# Computational notebook: a nanobody against an outer membrane protein from Shewanella

The target was a putative outer membrane protein from Shewanella, a Gram-negative bacterium. The site posed a mixed chemical problem. Its strands show an oily surface edged with acids, while the neighbouring loops offer aromatic and aliphatic side chains, exposed backbone and one prominent arginine. A binder had to cover the oily part without stranding its own charges, or setting them against like charges.

Nothing here was measured: the structures and the binding outcomes alike are computational predictions. Each design was compared with the best so far, called the reference. Residues are numbered sequentially along each chain.

Target sequence: MKKLSIVALAVLSLTASAYASAETDRVGAYVGGQIGAFSADVEGDSESGQSYGAYGGYNFNEWFGLEGTIYLTNDFVDNEYASVNAASFSVAPKFTLVLNDTFSLYGKIGLASVAVVTDTFIRDVDYQGFGLTVGAGVNAAVTDKLNIRLGYDFTSAELDSDDFGAQDIDMDLSNVTLGMHYQF

Starting nanobody: QVQLVESGGGSVQAGGSLRLSCAASGNVSSIAGMGWFRQAPGKEREGVAALNTETGSTYYADSVKGRFTVSLDNAKNTVYLQMNSLKPEDTALYYCAAEPAPSEYYSIFDPGEYYWGQGTQVTVSA

Computed backbone of the complex, before any changes:
């Protein structure tokens, strides 16, 4: 009990100190794009590829906002029998710790809708479902309005399909991203 | 374990018709789709026509669209390829193929190999 309280007070004190020293104002809407190194894992079988996406949201104050993200992947499986690609859409509360006029850290936790498309010559199988998404990263304010960031997103989703013979799958998606956005 | 047996190949003059058959046996409930591929001498194997066994949706290569029709007899587990208005460039070895359904034994990253028939020769004379 007391050890937990000490850790909570230390985190709160660090947050309050950083908040008090910050002079940048990123309140309001923002929109940007991202690219990433993507990885998907199904039952210990993993494949990697590239992702491309957009994100945007609204910071209600210096520490709290709401962010939406959408990304698509390349055909990260592409062989004689099939090609596989994925898409994700998420909405997440975002929490920001401002470090100085340039740098801030963020974390987010939310929900994602995930779609996976497998294409063969004979048929397509579409998987769709929802998952929990978490993310964290570092933001750098390059100008008064322009920001770059390096992020990591992890989504754990359960996907299903109505197609014959398809079964529910559990998929973990990882995405290391480089983003740029405009702050209004 | 699915076996595919093709029949109906042969020789025909340009403008003629042939009907290929492919009967599936064994664990046919594990099949998600069936179709036809062909390989002409000196060319790579190419898809011709396919059918989703659940929905009945069909797919055709552009080179055969309007001339070939794929169909399924569920009672016999047999897929047919009706080939009309045949051209000399349709000359090839035609293969029946079946796609396994995804399952706990086949991941979406490794859907497994198609099941293949032995092939049946179609020759179209000018």
């Amino acid at each position: 009990m007391k050890k937990l309280s000490i850790v909570a007070l230390a985190v709160l004190s660090l947050t309050a100190s950083a908040y008090a020293s910050a002079e940048t104002d990123r309140v309001g809407a923002y929109v940007g794009g991202q690219i990433g190194a993507f990885s998907a894992d199904v039952e210990g079988d993993s494949e990697s590829g590239q992702s491309y996406g957009a994100y945007g949201g609204y910071n209600f104050n210096e520490w709290f906002g709401l962010e939406g993200t959408i990304y698509l992947t390349n055909d990260f499986v592409d062989n004689e029998y099939a090609s596989v690609n994925a898409a994700s859409f998420s909405v997440a509360p975002k929490f920001t710790l401002v470090l100085n006029d340039t740098f801030s850290l963020y974390g987010k936790i939310g929900l994602a809708s995930v779609a996976v498309v497998t294409d063969t010559f004979i048929r397509d199988v579409d998987y769709q479902g929802f998952g929990l998404t978490v993310g964290a990263g570092v933001n750098a304010a390059v100008t008064d309005k322009l920001n770059i960031r390096l992020g990591y997103d992890f989504t754990s989703a359960e996907l299903d399909s109505d197609d014959f013979g398809a079964q529910d799958i559990d998929m973990d998606l990882s995405n290391v991203t480089l983003g740029m956005h405009y702050q209004f | 374990q699915v076996q595919l047996v093709e029949s109906g190949g042969g020789s025909v003059q340009a403008g003629g018709s042939l009907r290929l058959s492919c009967a599936a046996s064994g664990n046919v409930s594990s099949i998600a789709g069936m179709g036809w591929f062909r390989q002409a001498p000196g060319k790579e194997r190419e898809g011709v026509a396919a059918l989703n066994t659940e929905t009945g949706s069909t797919y055709y290569a552009d080179s055969v669209k309007g001339r070939f029709t794929v169909s399924l007899d569920n009672a016999k587990n047999t897929v047919y390829l009706q080939m009309n208005s045949l051209k000399p460039e349709d000359t090839a070895l035609y293969y029946c193929a079946a796609e396994p359904a995804p399952s706990e034994y086949y991941s979406i990253f490794d859907p497994g190999e198609y099941y293949w028939g032995q092939g049946t020769q179609v020759t179209v004379s000018a």

In the starting model, binder F109, in CDR3, covered target residues from A40 to M171, and I108 beside it lay on Y127 and I169. Binder E99 paired with target R123, while A50 in CDR2 rested on F121 and I122.

## 1. Positions 101, 104 and 108

The mutations, all in CDR3, were A to G at position 101, E to L at position 104 and I to L at position 108. This design was predicted to bind more weakly, so the starting nanobody remained the reference. A101 had touched target G165, E104 had made a backbone hydrogen bond to Q167, and I108 had covered Y127 and I169. The model found no reliable placement for the new side chains, so the contacts cannot explain the loss.

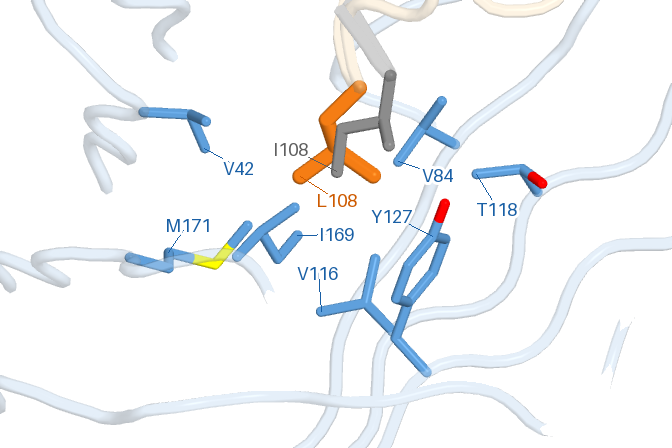
I to L at position 108 of the binder (old side chain gray, new one orange), near target residues V42, V116, Y127, I169 and M171 (blue). Dashes in these pictures mark polar contacts in a single prediction; the text goes by what most predictions agree on, which may be fewer bonds.

## 2. Positions 103, 105 and 111

Three CDR3 mutations came together: S to R at position 103, Y to Q at position 105 and P to A at position 111. The design was predicted to bind more tightly and became the reference. R103 lay against target G165, where S103 had made only slight contact with Q167. Position 105 had no steady contact either way. P111 had rested on A82; A111 instead made a backbone hydrogen bond to N79, perhaps because alanine lacks proline's restrictive ring. The salt bridge between binder R45 and target E80 disappeared. The credit cannot be divided.

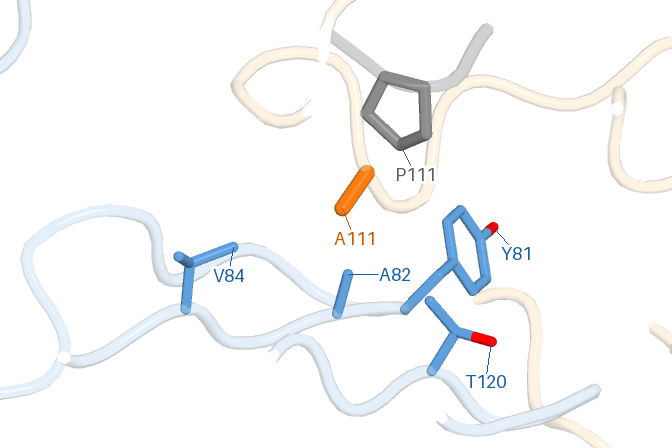
P to A at position 111, with target residues Y81, A82, V84 and T120.

## 3. Positions 106 and 109

Here Y to R at position 106 joined F to L at position 109, both in CDR3. Predicted binding was weaker, and the reference stayed. L109 kept much of F109's oily contact but lost D41, F76 and M171 on the target. R106 only grazed V42 and E43, where Y106 had held nothing steadily. The smaller leucine may have covered too little here, although nearby P102, R103 and I108 gained contacts, and the two mutations were not separated.

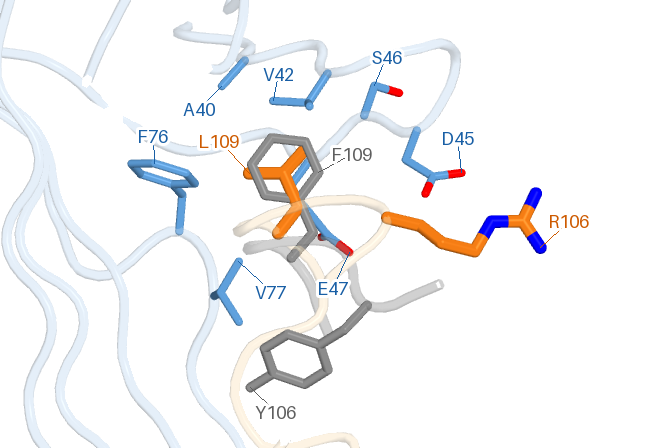
F to L at position 109 and Y to R at position 106, near target residues A40, V42, D45, E47, F76 and V77.

## 4. Positions 54, 102 and 112

The mutations were E to P at position 54 in CDR2, with P to A at position 102 and G to H at position 112 in CDR3. The prediction was again for weaker binding, and the reference was kept. E54 had lain on target F164 with its charge uncomfortably close to D163; P54 kept the F164 contact and removed the charge. A102 and H112 found no firm hold. Elsewhere, the backbone bond from A111 to N79 vanished, as did E99's contact with I122. Those losses may have outweighed the relief at D163.

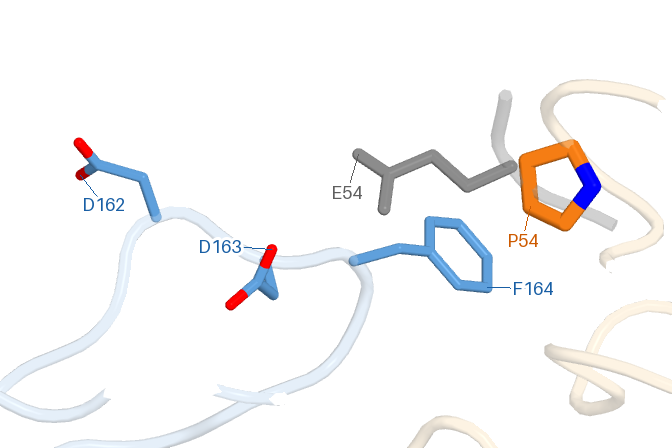
E to P at position 54, beside target residues D162, D163 and F164.

## 5. Positions 35, 50, 107 and 114

This design combined G to V at position 35 in CDR1, A to I at position 50 in CDR2, and S to R at position 107 and Y to F at position 114 in CDR3. It was predicted to bind far more weakly and was not carried forward. A50 had rested on target F121 and I122. Y114 had packed against Y81 and I122, and its side chain had bonded to the backbone of Y81. Phenylalanine cannot make that hydrogen bond, one possible contribution, but the new interface was too uncertain to read.

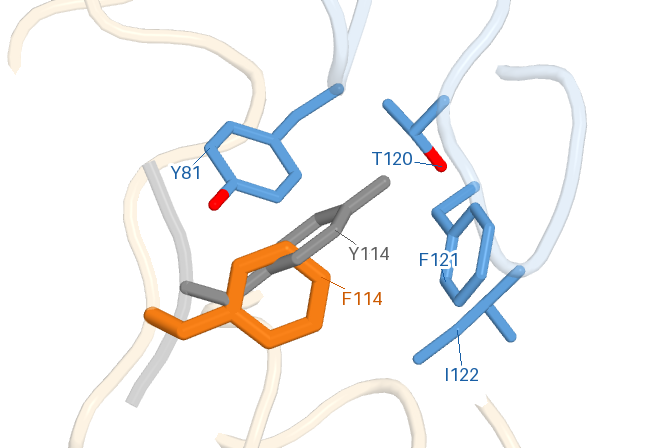
Y to F at position 114, with target residues Y81, T120, F121 and I122.

## 6. Positions 50 and 108

A to E at position 50 was paired with I to M at position 108. Together they were predicted to bind more weakly, leaving the reference unchanged. E50 still touched target F121 and I122 and added a hydrogen bond to the backbone of I122; M108 added V116 to the contacts with Y127 and I169. Yet E54 lost F164, and E99 lost its packing on I122 and R123. Placing a charge at position 50, against oily neighbours, may have cost more than its new bond returned.

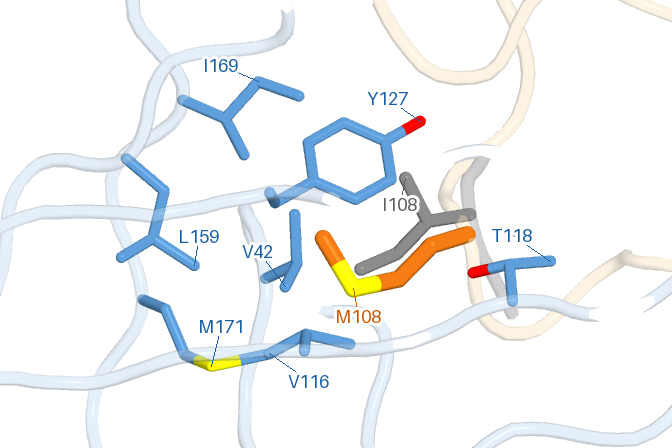
I to M at position 108, near target residues V42, V116, T118, Y127, L159, I169 and M171.

## 7. Positions 34 and 109

M to V at position 34 in CDR1 accompanied F to L at position 109. This pair was predicted to bind more tightly and became the new reference. V34, like M34, only skimmed target I122. L109 gave up D45, V77 and M171 but held A40, V42, E47 and F76, while S107 gained V42 and I108 gained M171. Leucine is still oily enough for this surface, which may be why the exchange was tolerated; which mutation helped is unknown.

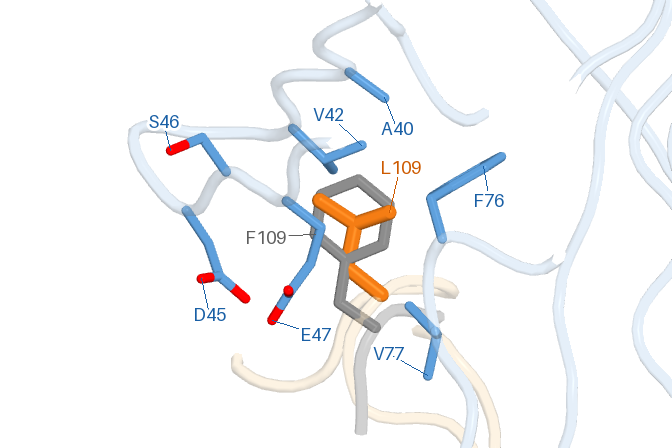
F to L at position 109, over target residues A40, V42, D45, S46, E47, F76 and V77.

## 8. Positions 54, 106 and 107

The mutations were E to D at position 54, Y to R at position 106 and S to N at position 107. Weaker binding was predicted, and the reference stood. D54 formed a salt bridge with target R123 but sat near the like charge of D163. N107 bonded to D45, and R106 merely approached E43. Meanwhile E99 lost its own salt bridge with R123, N52 left that residue, and I108 left M171. The new charge pair may simply have replaced an old one.

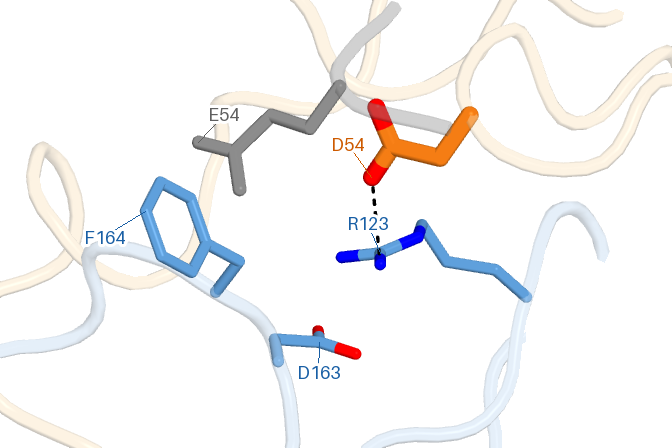
E to D at position 54, with target residues R123, D163 and F164.

## 9. Positions 54 and 106

E to D at position 54 and Y to R at position 106 were tried without the change at 107. Predicted binding was still weaker than the reference, which was retained. D54 now paired with target R123 and also packed on F164, where E54 had made only light contact. R106 stayed at the margin of E43 and D45. These contacts look like gains, so they do not explain the result.

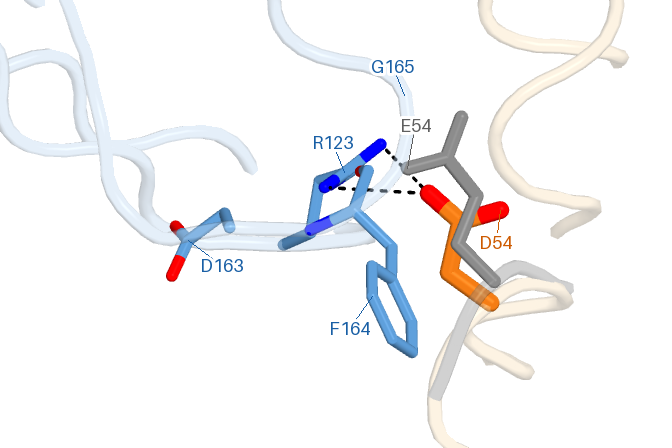
E to D at position 54, near target residues R123, D163, F164 and G165.

## 10. Positions 33, 59, 108 and 114

Four mutations were made: G to Y at position 33 in CDR1, Y to R at position 59 in CDR2, and I to H at position 108 and Y to S at position 114 in CDR3. The design was predicted to bind far more weakly, and the reference was kept. Y59 had lain on target F121, I108 on V116, Y127 and M171, and Y114 on Y81 and I122. No trustworthy new interface emerged. Swapping three largely nonpolar contacts for more polar side chains may have been costly.

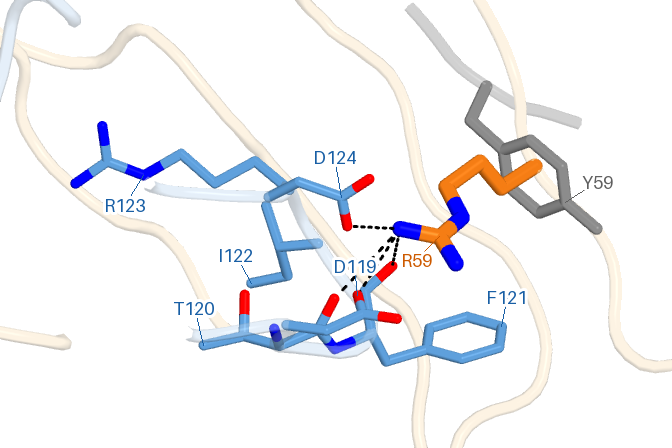
Y to R at position 59, around target residues T120, F121, I122 and R123.

## 11. Positions 32, 33 and 51

A to G at position 32 and G to V at position 33, in CDR1, were combined with L to F at position 51 in CDR2. Binding was predicted to be far weaker, so nothing was carried forward. G32 lost A32's contact with target R123, V33 still only brushed I122, and F51 touched nothing steadily. A50 lost F121, N52 lost R123, and E99 lost its hydrogen bond to T120. The bulkier residues at 33 and 51 may have disturbed their neighbours.

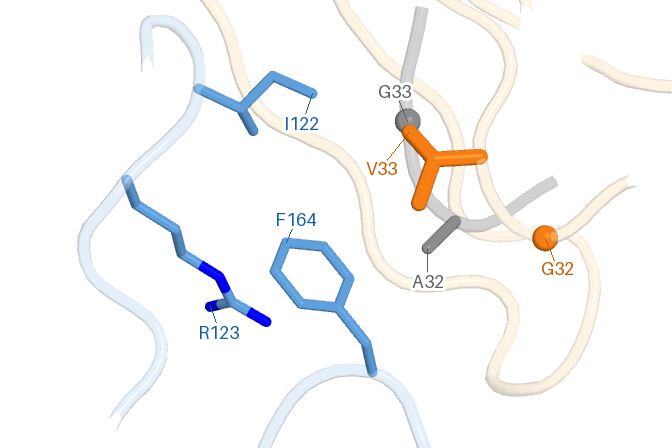
G to V at position 33 and A to G at position 32, beside target residues I122, R123 and F164.

## 12. Positions 50 and 109

A to D at position 50 was joined by L to I at position 109. The pair was predicted to bind far more weakly, and the reference held. A50 had sat on target F121 and I122, and L109 on a patch including V42, E47 and F76. Neither new residue could be placed with confidence. An acid facing the oily pair at position 50 is a plausible problem, but the effect of I109 was not isolated.

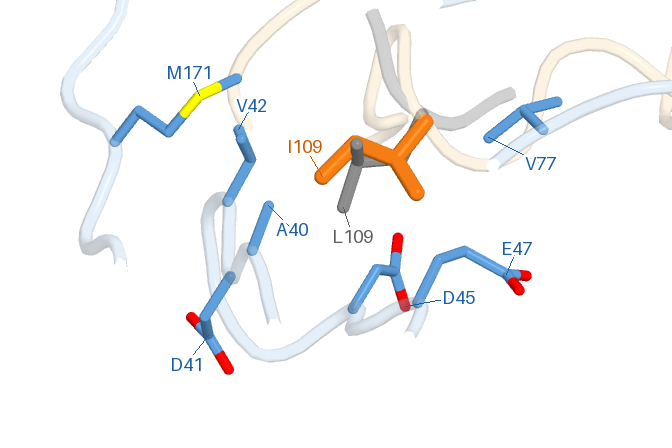
L to I at position 109, near target residues A40, D41, V42, D45, E47, V77 and M171.

## 13. Positions 55 and 106

T to S at position 55 in CDR2 came with Y to R at position 106. Predicted binding was weaker, and the reference remained. Position 55 had no steady contact before or after. R106 formed a salt bridge with target E43 and a hydrogen bond to its backbone. E54 gained a salt bridge with R123 as E99 lost one, and L109 left D41. The contacts offer no clear reason for the loss.

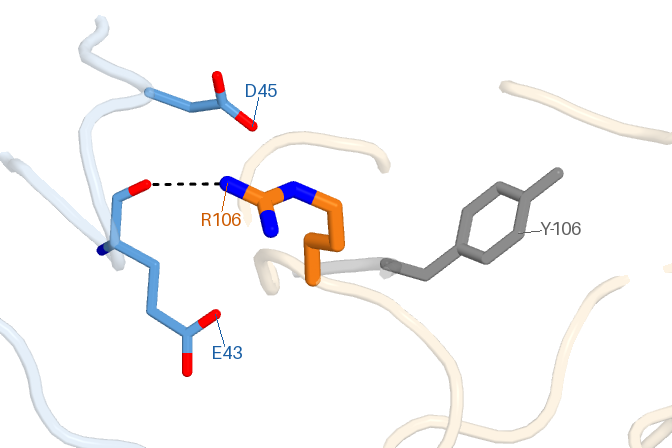
Y to R at position 106, facing target residues E43 and D45.

## 14. Positions 109 and 110

L to K at position 109 was paired with D to H at position 110, both in CDR3. This was predicted to bind far more weakly and was set aside. K109 made a salt bridge with target D45 and touched E47, but abandoned A40, V42, S46 and F76. H110 lightly met D45, which D110 had faced with a like charge. S107 and I108 also lost contacts with V42 and V116. A charged lysine may suit this oily patch poorly, despite its acidic partner.

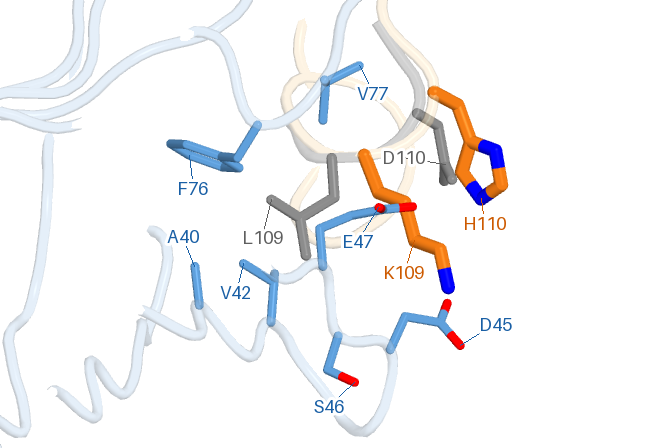
L to K at position 109 and D to H at position 110, near target residues A40, V42, D45, E47, F76 and V77.

## 15. Positions 32, 54, 108 and 110

The mutations were A to G at position 32, E to D at position 54, I to F at position 108 and D to H at position 110. The design was predicted to bind more tightly and replaced the reference. F108 spread over target V42, V84, V116, T118, Y127, L159, I169 and M171, far more than I108 had covered; its larger oily side chain probably suits this surface. H110 bonded to D45, D54 paired with R123 and packed on F164, and G32 made a backbone hydrogen bond to R123. E99 lost its salt bridge with R123. The four contributions remain unseparated.

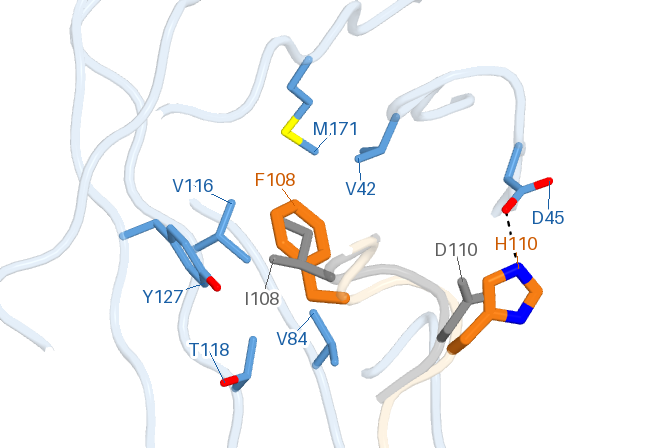
I to F at position 108 and D to H at position 110, with target residues V42, D45, V84, V116, T118, Y127 and M171.

## 16. Positions 102, 104 and 106

Three CDR3 mutations followed: P to D at position 102, E to W at position 104 and Y to K at position 106. Weaker binding was predicted, and the reference was kept. P102 had packed on target R123, V125 and A166 and shared a backbone bond with Q167; D102 held nothing steadily. W104 gained T120 and V125, but K106 lost firm packing on Y127 and I169. E99 regained its salt bridge with R123 yet lost T120. Replacing nonpolar contacts with charges at 102 and 106 may have outweighed the gains.

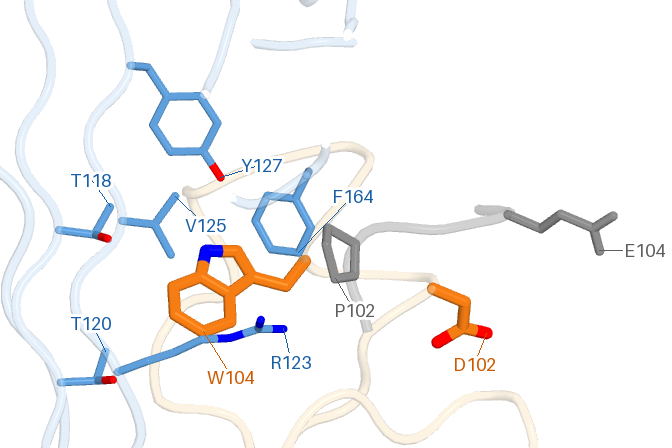
P to D at position 102 and E to W at position 104, with the old binder laid onto the new pose, near target residues T120, R123, V125 and Y127.

## 17. Positions 53, 106 and 108

T to L at position 53 in CDR2 was combined with Y to R at position 106 and F to I at position 108. Predicted binding was about the same, so the reference did not change. Position 53 made no steady contact. R106 formed salt bridges with target E43 and D45, giving up Y106's packing on Y127 and I169. I108 lost V42, V116 and L159. The new charge pairs may roughly have offset the lost oily contact.

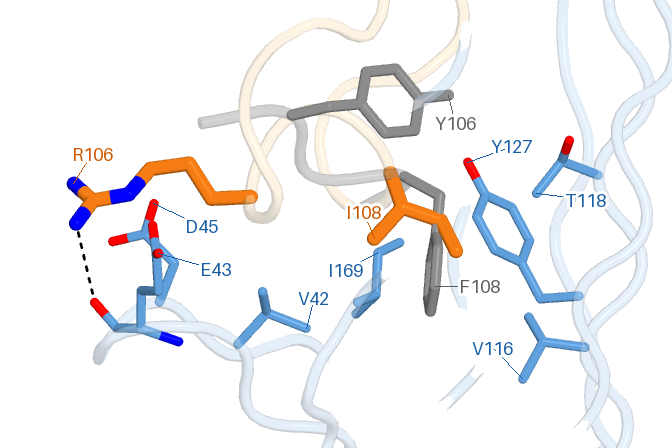
F to I at position 108 and Y to R at position 106, near target residues V42, E43, D45, V116, Y127 and I169.

## The best design

The best design was the one from entry 15, predicted to bind far more tightly than the starting nanobody.

Best design: QVQLVESGGGSVQAGGSLRLSCAASGNVSSIGGVGWFRQAPGKEREGVAALNTDTGSTYYADSVKGRFTVSLDNAKNTVYLQMNSLKPEDTALYYCAAEPAPREQYSFLHAGEYYWGQGTQVTVSA

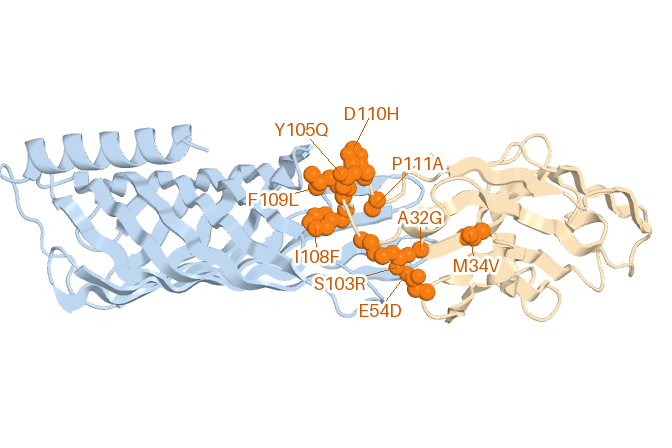
The whole complex, target pale blue and binder pale orange, with side chains that differ from the start shown as orange spheres.

## What this target wants from a binder

The predictions favor a CDR3 that lays oily side chains on the strands. Position 108 carries the broadest contact, with phenylalanine in the best design; isoleucine held level in one later combination. Position 109 favors leucine in the current setting, while lysine there coincided with a large loss. At position 110, histidine suits D45 better on charge grounds than aspartate, though it appeared in both a poor design and the best one.

Around R123, the predictions favor an acid at position 54 and E99, which was never varied. Aspartate at 54 succeeded only in one combination, so its own value is unsettled. Position 50 is best kept small and uncharged: isoleucine, glutamate and aspartate all appeared in weaker designs. Tyrosines at 59 and 114 cover F121, I122 and Y81, and their replacements coincided with large losses.

Proline at 102 and tyrosine at 106 also look worth keeping. Arginine at 106 never improved a design, even when it paired with E43. The main things to avoid are charges that displace oily contact, acids near D45 or D163, and bulk at position 33. Because most mutations were tested in groups, these remain preferences to test singly.